# A helical minibinder on a strand-rich face of an Activator of Hsp90 ATPase homolog 1-like protein

The surface covered here is a strand-rich face of the target, an Activator of Hsp90 ATPase homolog 1-like protein from *Chitinophaga*. It is edged by loops and mixes charged side chains with small greasy patches.

Target sequence: MSTPGKTTGHTASQGWEIGVRRTFALSPAAAWETLFSQPILGIWLDNEANIAFQKGDTYTTASGITVTVTSVTEVKVIRMKWQQKGQADTSTLQIRVIPAKDKTTISFHHEWLANGAERESMKTYWTHVLDAIGHTLKG

Starting binder sequence: EEESEEYREELWDLFDQFLQFLFSDDEEEARKTFKKILQKPDSKLQRFLKEEMEEELRKYKEEKQ

Here is the predicted structure of the unmutated complex.
Amino acid sequence: MSTPGKTTGHTASQGWEIGVRRTFALSPAAAWETLFSQPILGIWLDNEANIAFQKGDTYTTASGITVTVTSVTEVKVIRMKWQQKGQADTSTLQIRVIPAKDKTTISFHHEWLANGAERESMKTYWTHVLDAIGHTLKG
Amino acid sequence: EEESEEYREELWDLFDQFLQFLFSDDEEEARKTFKKILQKPDSKLQRFLKEEMEEELRKYKEEKQ
Repeated sequence: MSTPGKTTGHTASQGWEIGVRRTFALSPAAAWETLFSQPILGIWLDNEANIAFQKGDTYTTASGITVTVTSVTEVKVIRMKWQQKGQADTSTLQIRVIPAKDKTTISFHHEWLANGAERESMKTYWTHVLDAIGHTLKG
Repeated sequence: EEESEEYREELWDLFDQFLQFLFSDDEEEARKTFKKILQKPDSKLQRFLKEEMEEELRKYKEEKQ
């Protein structure tokens, strides 16, 4: 039994959460397009995904993750509920793109995670996505 | 006490400004924005963002060495 504890990213009002981010040599529009197009979309969501990512849109992956877009400001921020098949608990994924001179920072924030183990799992998950984006740019 | 949705949006926008300055190598303006966030009413999101900004500033200083 893991002990919930004194880990970064835990707050009482929001449950467990994690933020990871990295800066890439992309314009904000290109970063946004990269996130929501294949192959990166297939890495964090689904190879089959064909969703417009507008408020209210819902999509369930082949692996059983259901996302529901709750808000979007194009080329700035999107928020979506994130729910595993068969679980009542829902977390919130927030993806932000932030201009930094001629580069862009991509930031993933995952809120309302159920426990510390899930937080660590999601940290690894979104770090892998950032790694994949970097690989795509190198060619 | 839970923060209002409007207050949470304000904090997230300030955090975006912090990141934008820091990753544009404008440490002075990033630190001014950090101070603005620290001066906002205490809340759980504000405390989370304080920890995030401290970590980003630590990493920034290490990369500049």

On the target, R21, K76, R79, R96 and K101 supply positive charge, E17 and E111 negative charge, and I98, P99 and A100 a greasy strip, with H109 among them. The 65-residue binder lays two helices over this face. Helix 1 carries R8, W12, D13, F15, D16, L19, F23 and S24; helix 3 carries K44, F48, E52 and E56. Everything below, structures and outcomes alike, is computed; no binding has been measured in the laboratory.

## S24T/F48M

This variant changes the end of the helix 1 contact surface and the middle of helix 3, and it is strongly disfavored by the calculation. In the starting design, S24 hydrogen-bonds to K101 through both its backbone and its side chain; T24 keeps only packing against K101. F48 packs on the target's E17 and H109, while M48 keeps E17 alone. Losing an aromatic partner for H109 may contribute, but the two replacements cannot be separated. The starting design remains the current lead.

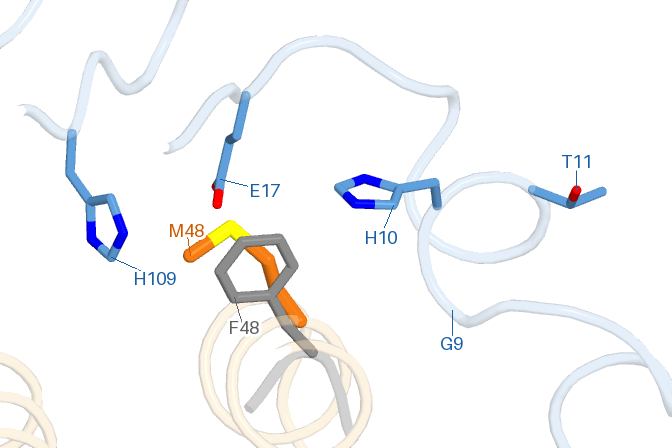
Close-up of F48M near the target's E17 and H109, with the old side chain gray, the new one orange and target residues blue. These views use one predicted model apiece and draw its polar contacts as dashes; the text goes by what most predictions agree on, which may be fewer bonds.

## K44H/E52I

Both replacements sit on helix 3, and the calculation disfavors the pair. K44 packs on the target's S13; H44 touches T11, S13 and E17 and hydrogen-bonds to E17. E52 forms a salt bridge with R21, which I52 merely grazes. The likelier cost is at 52, since isoleucine has no charge to offer R21. The lead is unchanged.

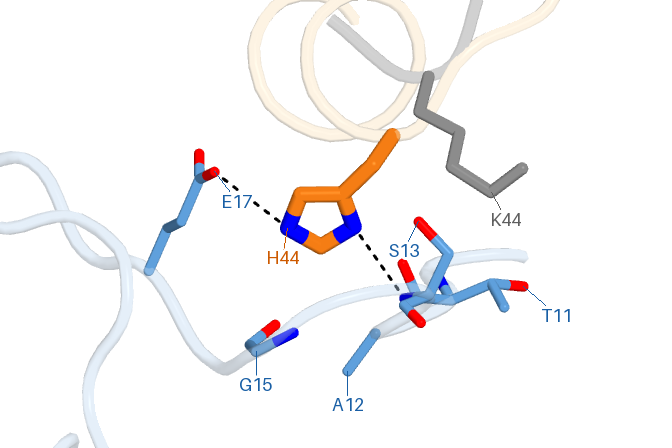
Close-up of K44H beside the target's T11, S13 and E17.

## W12Q/F48G

Here an aromatic residue is removed from each helix, and the variant is strongly disfavored by the calculation. In the lead, W12 packs on the target's Q94, R96 and H109, and F48 on E17 and H109. Neither replacement is placed reliably by the model, so new contacts cannot be compared. A reasonable inference is that too much bulky, greasy surface is gone. The lead stays as it was.

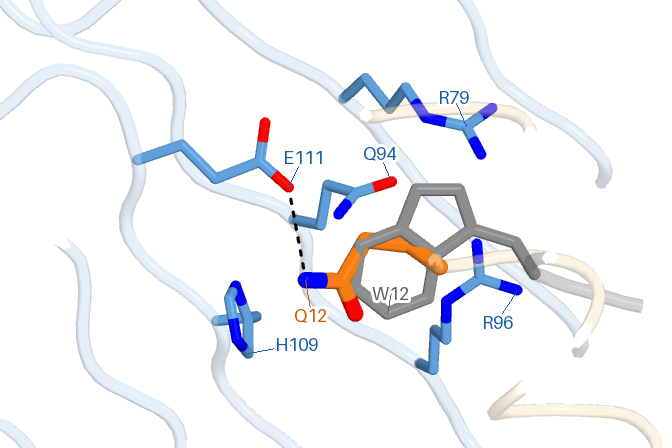
Close-up of W12Q near the target's Q94, R96 and H109.

## E51I/E56Q

These helix 3 replacements are, together, disfavored by the calculation. E51 only brushes the target's G9, and I51 makes no lasting contact. E56 has more to lose: its salt bridge with R21 becomes a slight touch from Q56. Glutamine is similar in size but uncharged, which probably matters opposite an arginine. The current lead carries on.

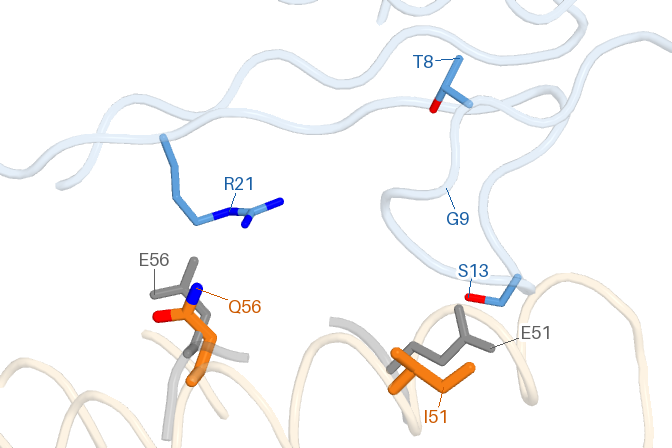
Close-up of E51I and E56Q around the target's G9 and R21.

## F23I/F48Q

With one phenylalanine replaced on each helix, this variant is strongly disfavored by the calculation. I23 shifts from the target's T105 to A100, and Q48 keeps E17 but not H109. Nearby, the side chain of Q20 gains a hydrogen bond to the backbone of P99, while L19 loses I98 and the side chain of S24 loses its bond to K101. Polar glutamine is probably a poor stand-in for an aromatic ring, though F23I may share the blame. The lead is kept.

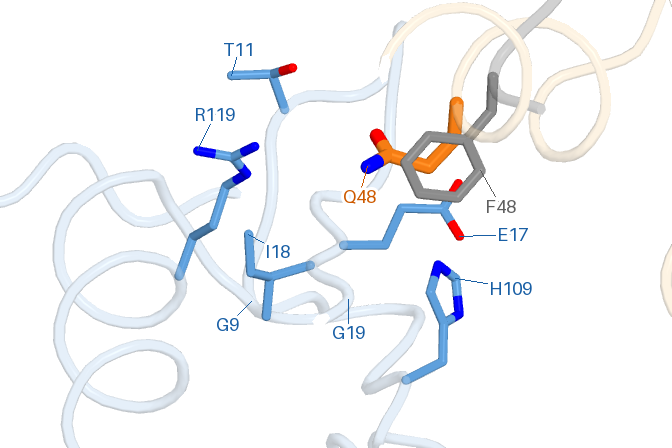
Close-up of F48Q near the target's E17 and H109.

## F15Y/F48M

F15 faces the target from helix 1, and its replacement is paired with methionine at 48; the calculation disfavors the result. F15 packs on R21, whereas Y15 hydrogen-bonds to R21 and packs on H109. M48 again gives up H109 and keeps E17. E52 gains hydrogen bonds to H109 and the backbone of G19. These added polar contacts evidently do not compensate in the model, and the contacts alone do not say why. The lead does not change.

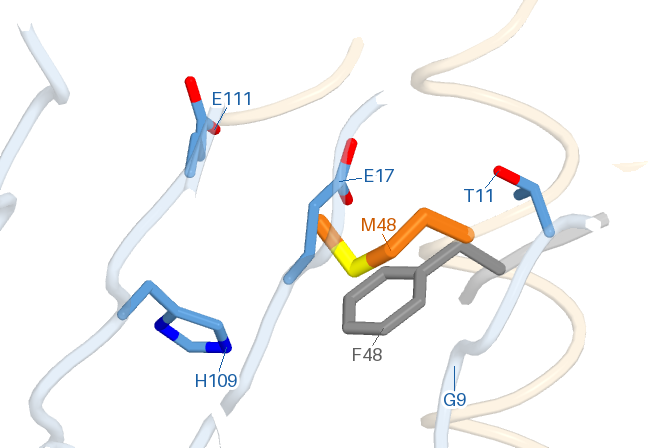
Close-up of F48M near the target's E17 and H109.

## D16Y/S24G

Both positions lie on helix 1, and this variant is strongly disfavored by the calculation. Y16 still packs on the target's R96 and I98, but the salt bridge that D16 makes with R96 is gone. G24 retains the backbone hydrogen bond to K101 while losing the side chain's bond and packing. W12 also leaves Q94. Tyrosine adds size but removes the charge that answers R96, a plausible part of the cost. The lead holds.

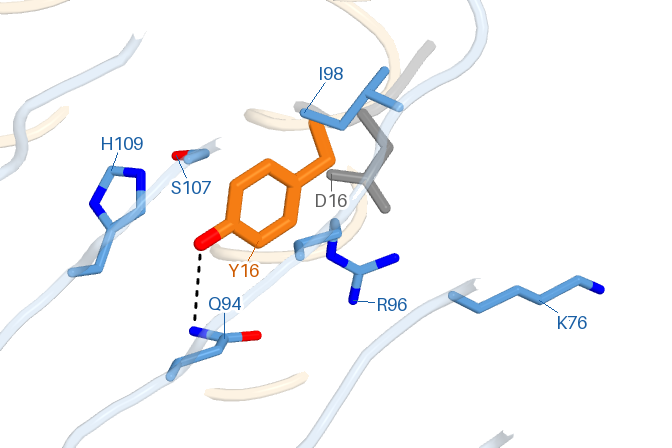
Close-up of D16Y beside the target's R96 and I98.

## D16N/K44G

One replacement on each helix gives a variant that the calculation strongly disfavors. N16 packs on I98 but no longer engages R96. G44 loses S13 and makes a backbone hydrogen bond to Q14. The whole binder also shifts in the model, bringing F23 onto R21, so single contacts are hard to weigh. Still, asparagine nearly matches aspartate in size, which points to the missing charge as one likely factor. The lead is retained.

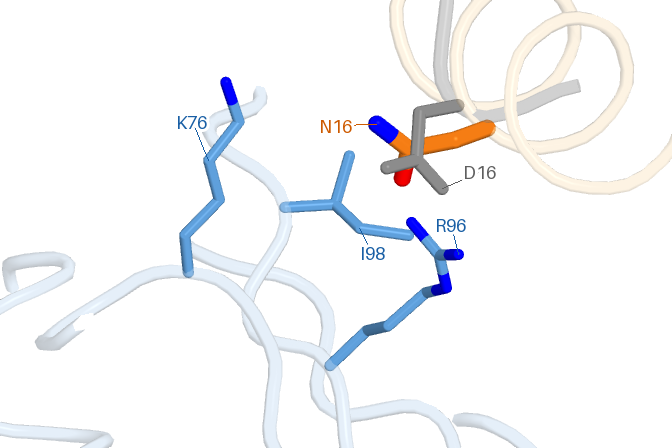
Close-up of D16N beside the target's R96 and I98.

## S24N/E52P

This pair, at the end of the helix 1 contacts and on helix 3, is strongly disfavored by the calculation. The side chain of N24 hydrogen-bonds to the backbones of P99 and K101 and packs on A100, but the backbone bond and the packing on K101 are lost. P52 only skims R21, where E52 has a salt bridge. F23 gains A100 and F15 loses R21. Proline is uncharged and tends to disrupt helices, so it is a plausible culprit, though not an isolated one. The lead stands.

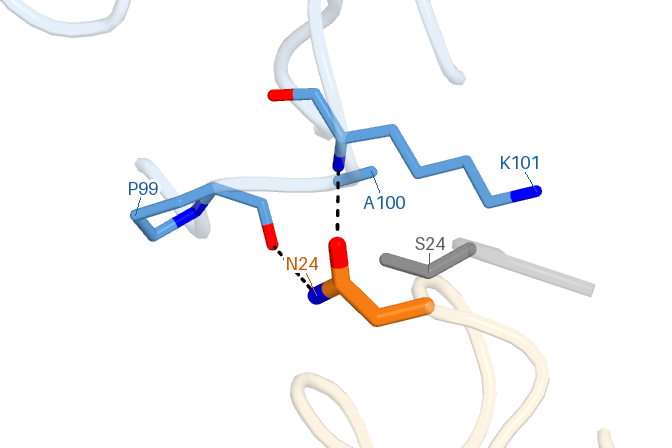
Close-up of S24N near the target's P99, A100 and K101.

## F23L/F48R

Leucine at 23 comes with arginine at 48, and the calculation disfavors the combination. L23 moves from T105 to A100. R48 keeps its packing on E17 and adds a salt bridge there, but no longer reaches H109; L19 also loses R21. Opposite charge suits E17, yet that gain seems not to repay what the two phenylalanines provided. The lead remains in place.

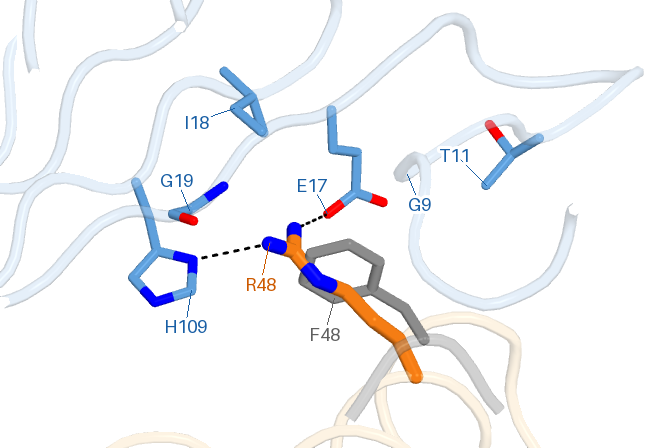
Close-up of F48R near the target's E17 and H109.

## F48D/E51K

Both replacements are on helix 3, and the variant is disfavored by the calculation. D48 still touches E17, but as one negative charge beside another, and H109 is lost. K51 has no lasting contact. The binder's E52 also comes close to E17, while D13 loses its salt bridge with R96, F15 its packing on R21 and D16 its packing on I98. Repulsion at E17 is a likely contributor. The lead is not replaced.

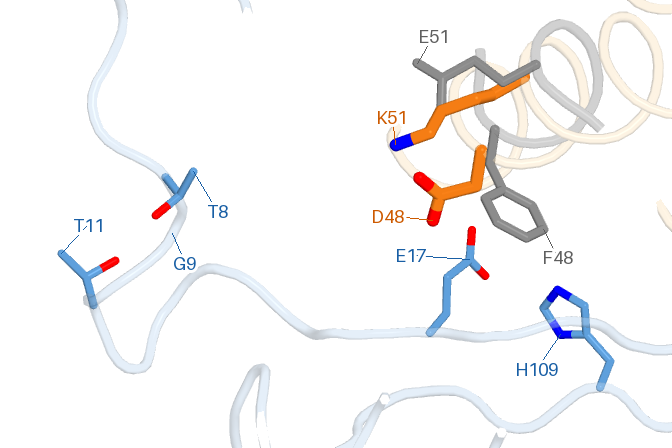
Close-up of F48D and E51K around the target's G9, E17 and H109.

## E3Q/L19Y

E3 lies in a loop and L19 in helix 1; replacing both is strongly disfavored by the calculation. Position 3 has no lasting target contact before or after, so attention falls on 19. Y19 keeps R21 and I98, adds T105 and hydrogen-bonds to R21. Meanwhile F23 trades T105 for A100, F15 loses R21, and the side chain of S24 loses its bond to K101. The larger tyrosine may be crowding its neighbors. The lead persists.

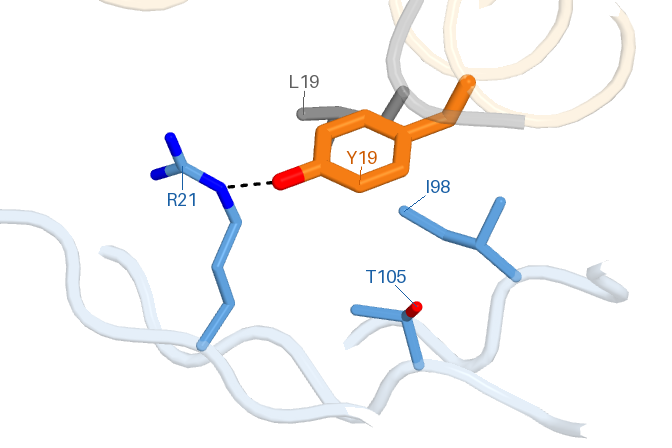
Close-up of L19Y near the target's R21, I98 and T105.

## K44E/F48W

A charge reversal and a larger aromatic meet on helix 3, and the calculation strongly disfavors them. E44 leaves S13 and grazes Q14 and G15. W48 packs on E17 and I18 but not H109. Elsewhere R8 gains W112, W12 gains E111 and F15 gains H109, so extra contacts do not ensure a better prediction. A negative charge at 44, in the neighborhood of E17, is one possible problem. The lead is unaltered.

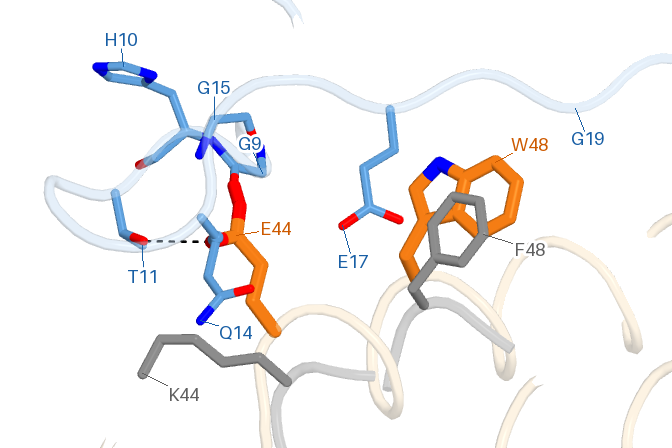
Close-up of K44E and F48W near the target's Q14, G15 and E17.

## F48W/E56Q

Tryptophan at 48 now accompanies glutamine at 56, and the variant is strongly disfavored by the calculation. This time W48 holds H109 but loses E17. Q56 only brushes R21 instead of forming the salt bridge of E56, and K44 gains Q14. Tryptophan's extra size may prevent it from serving both of F48's partners, while the lost charge at 56 could add to the penalty. The lead survives.

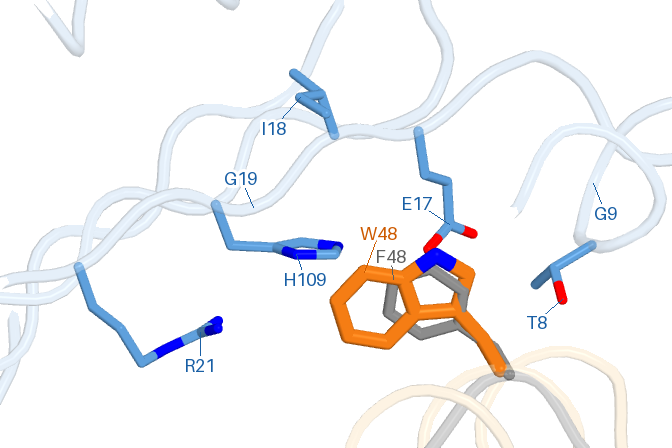
Close-up of F48W near the target's E17 and H109.

## Q20M/K44R

Q20 faces the greasy strip from helix 1, and K44 faces a target loop from helix 3; replacing both is strongly favored by the calculation. M20 only lightly touches I98, P99 and A100, where Q20 packs on P99. R44 exchanges S13 for Q14 and W112. Arginine keeps the positive charge and adds size, which may help it engage W112, but the pair does not isolate either effect. Both replacements are carried forward in a new current lead.

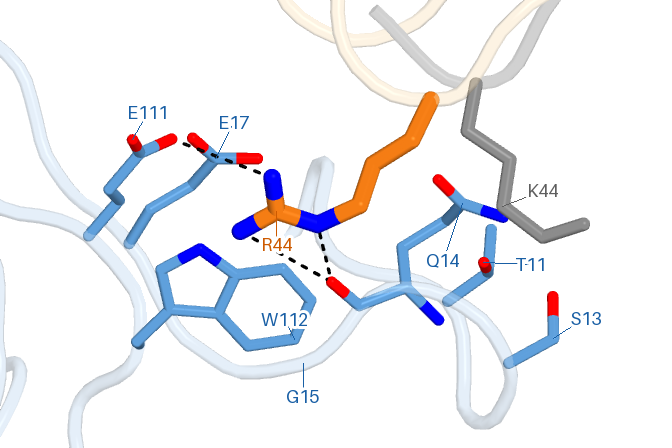
Close-up of K44R near the target's S13, Q14 and W112.

## E51D/M53S

Made on the new lead, this helix 3 variant is favored by the calculation. Neither E51 nor M53 has a lasting target contact. D51 lightly touches A12, and S53 still contacts nothing. The contacts therefore do not explain the improvement. Both replacements join the current lead.

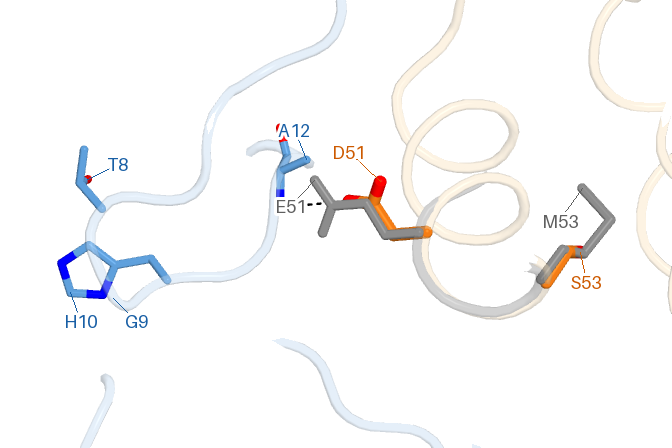
Close-up of E51D and M53S near the target's G9 and A12.

## D13E/S24N

These two helix 1 replacements are strongly disfavored by the calculation. E13 keeps the salt bridge with K76 but loses the one with R96. The side chain of N24 bonds to the backbones of P99 and K101 and packs on A100, giving up its packing on K101. The binder shifts: W12 packs on and hydrogen-bonds to E111, F15 gains H109, D16 loses I98 and F48 loses H109. With so much moving, no single cause is clear. The lead remains.

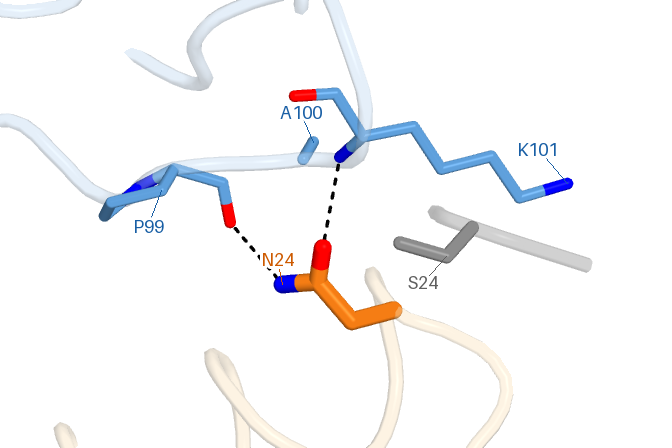
Close-up of S24N near the target's P99, A100 and K101.

## D13E/Q17K

Glutamate returns at 13, now with lysine at 17, and the calculation is essentially indifferent. E13 again keeps K76 and loses R96, while position 17 has no lasting contact in either form. Perhaps preserving the negative charge is enough here, although an offsetting effect from Q17K cannot be excluded. The variant is not carried forward.

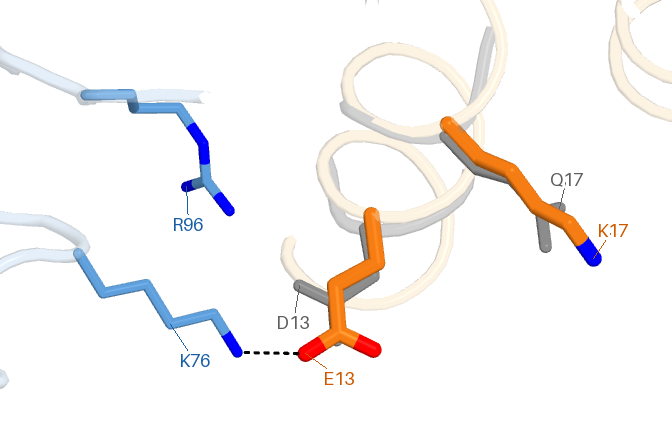
Close-up of D13E and Q17K near the target's K76 and R96.

## W12F/D51S

A smaller aromatic on helix 1 is combined with serine on helix 3, and the calculation finds no meaningful change. F12 keeps all three of W12's partners, Q94, R96 and H109. S51 loses only the light touch on A12. Keeping an aromatic ring probably preserves what matters at 12. The lead is again retained.

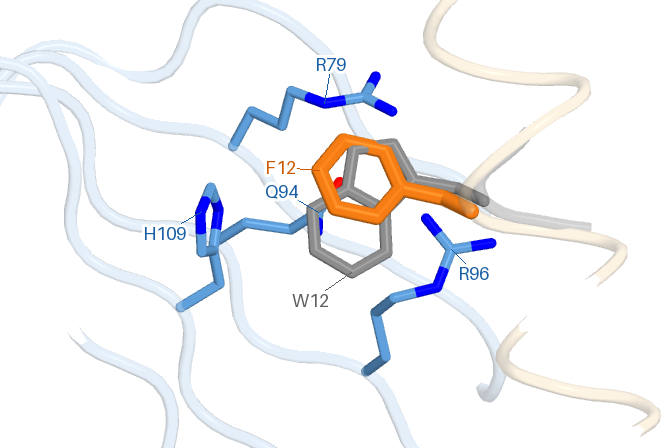
Close-up of W12F near the target's Q94, R96 and H109.

## The overall best design

The overall best design carries Q20M, K44R, E51D and M53S, and is strongly favored over the starting design by the calculation. In its confidently modelled interface, R44 packs on S13, Q14 and W112 and forms salt bridges with E17 and E111.

Overall best sequence: EEESEEYREELWDLFDQFLMFLFSDDEEEARKTFKKILQKPDSRLQRFLKDESEEELRKYKEEKQ

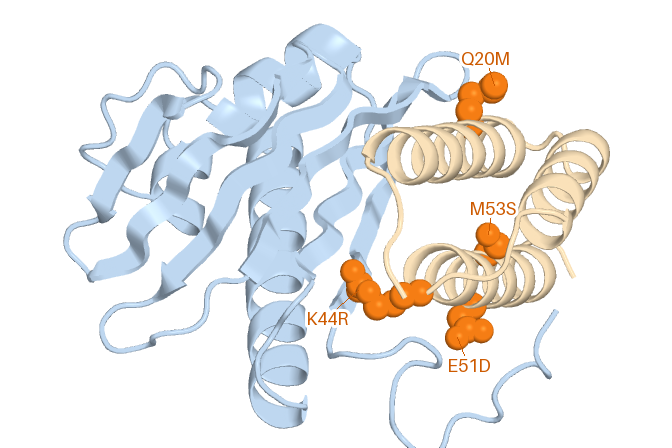
The whole final complex, with the target pale blue, the binder pale orange and the side chains that differ from the start shown as orange spheres.

## What this target wants from a binder

The predictions favor negative charge facing the target's basic residues: D13 toward K76 and R96, D16 toward R96, and E52 and E56 toward R21. Neutral replacements at 16, 52 and 56 appear only in disfavored variants, though always with a partner edit. At 13, glutamate looks tolerable in one pairing.

Aromatic side chains suit the area around H109. Position 12 appears to accept tryptophan or phenylalanine. Position 48 seems more particular: every replacement tried for F48, whether greasy, polar, charged or larger, sits in a disfavored pair. F15 and F23 are also best kept, on less certain evidence, and leucine at 19 looks preferable to bulkier tyrosine.

At 24, small, polar serine fits beside K101; threonine, glycine and asparagine all accompany strongly disfavored outcomes. At 44, the predictions favor a long, positively charged arginine near E17, E111 and W112, with the caveat that it arrived alongside Q20M. Positions 51 and 53 touch little, so their benefit remains unexplained.

What to avoid, then, is stripping charge opposite R21 or R96, placing negative charge beside E17, and trading F48 for a new contact elsewhere. In these predictions, added contacts often fail to make up for a disturbed interface.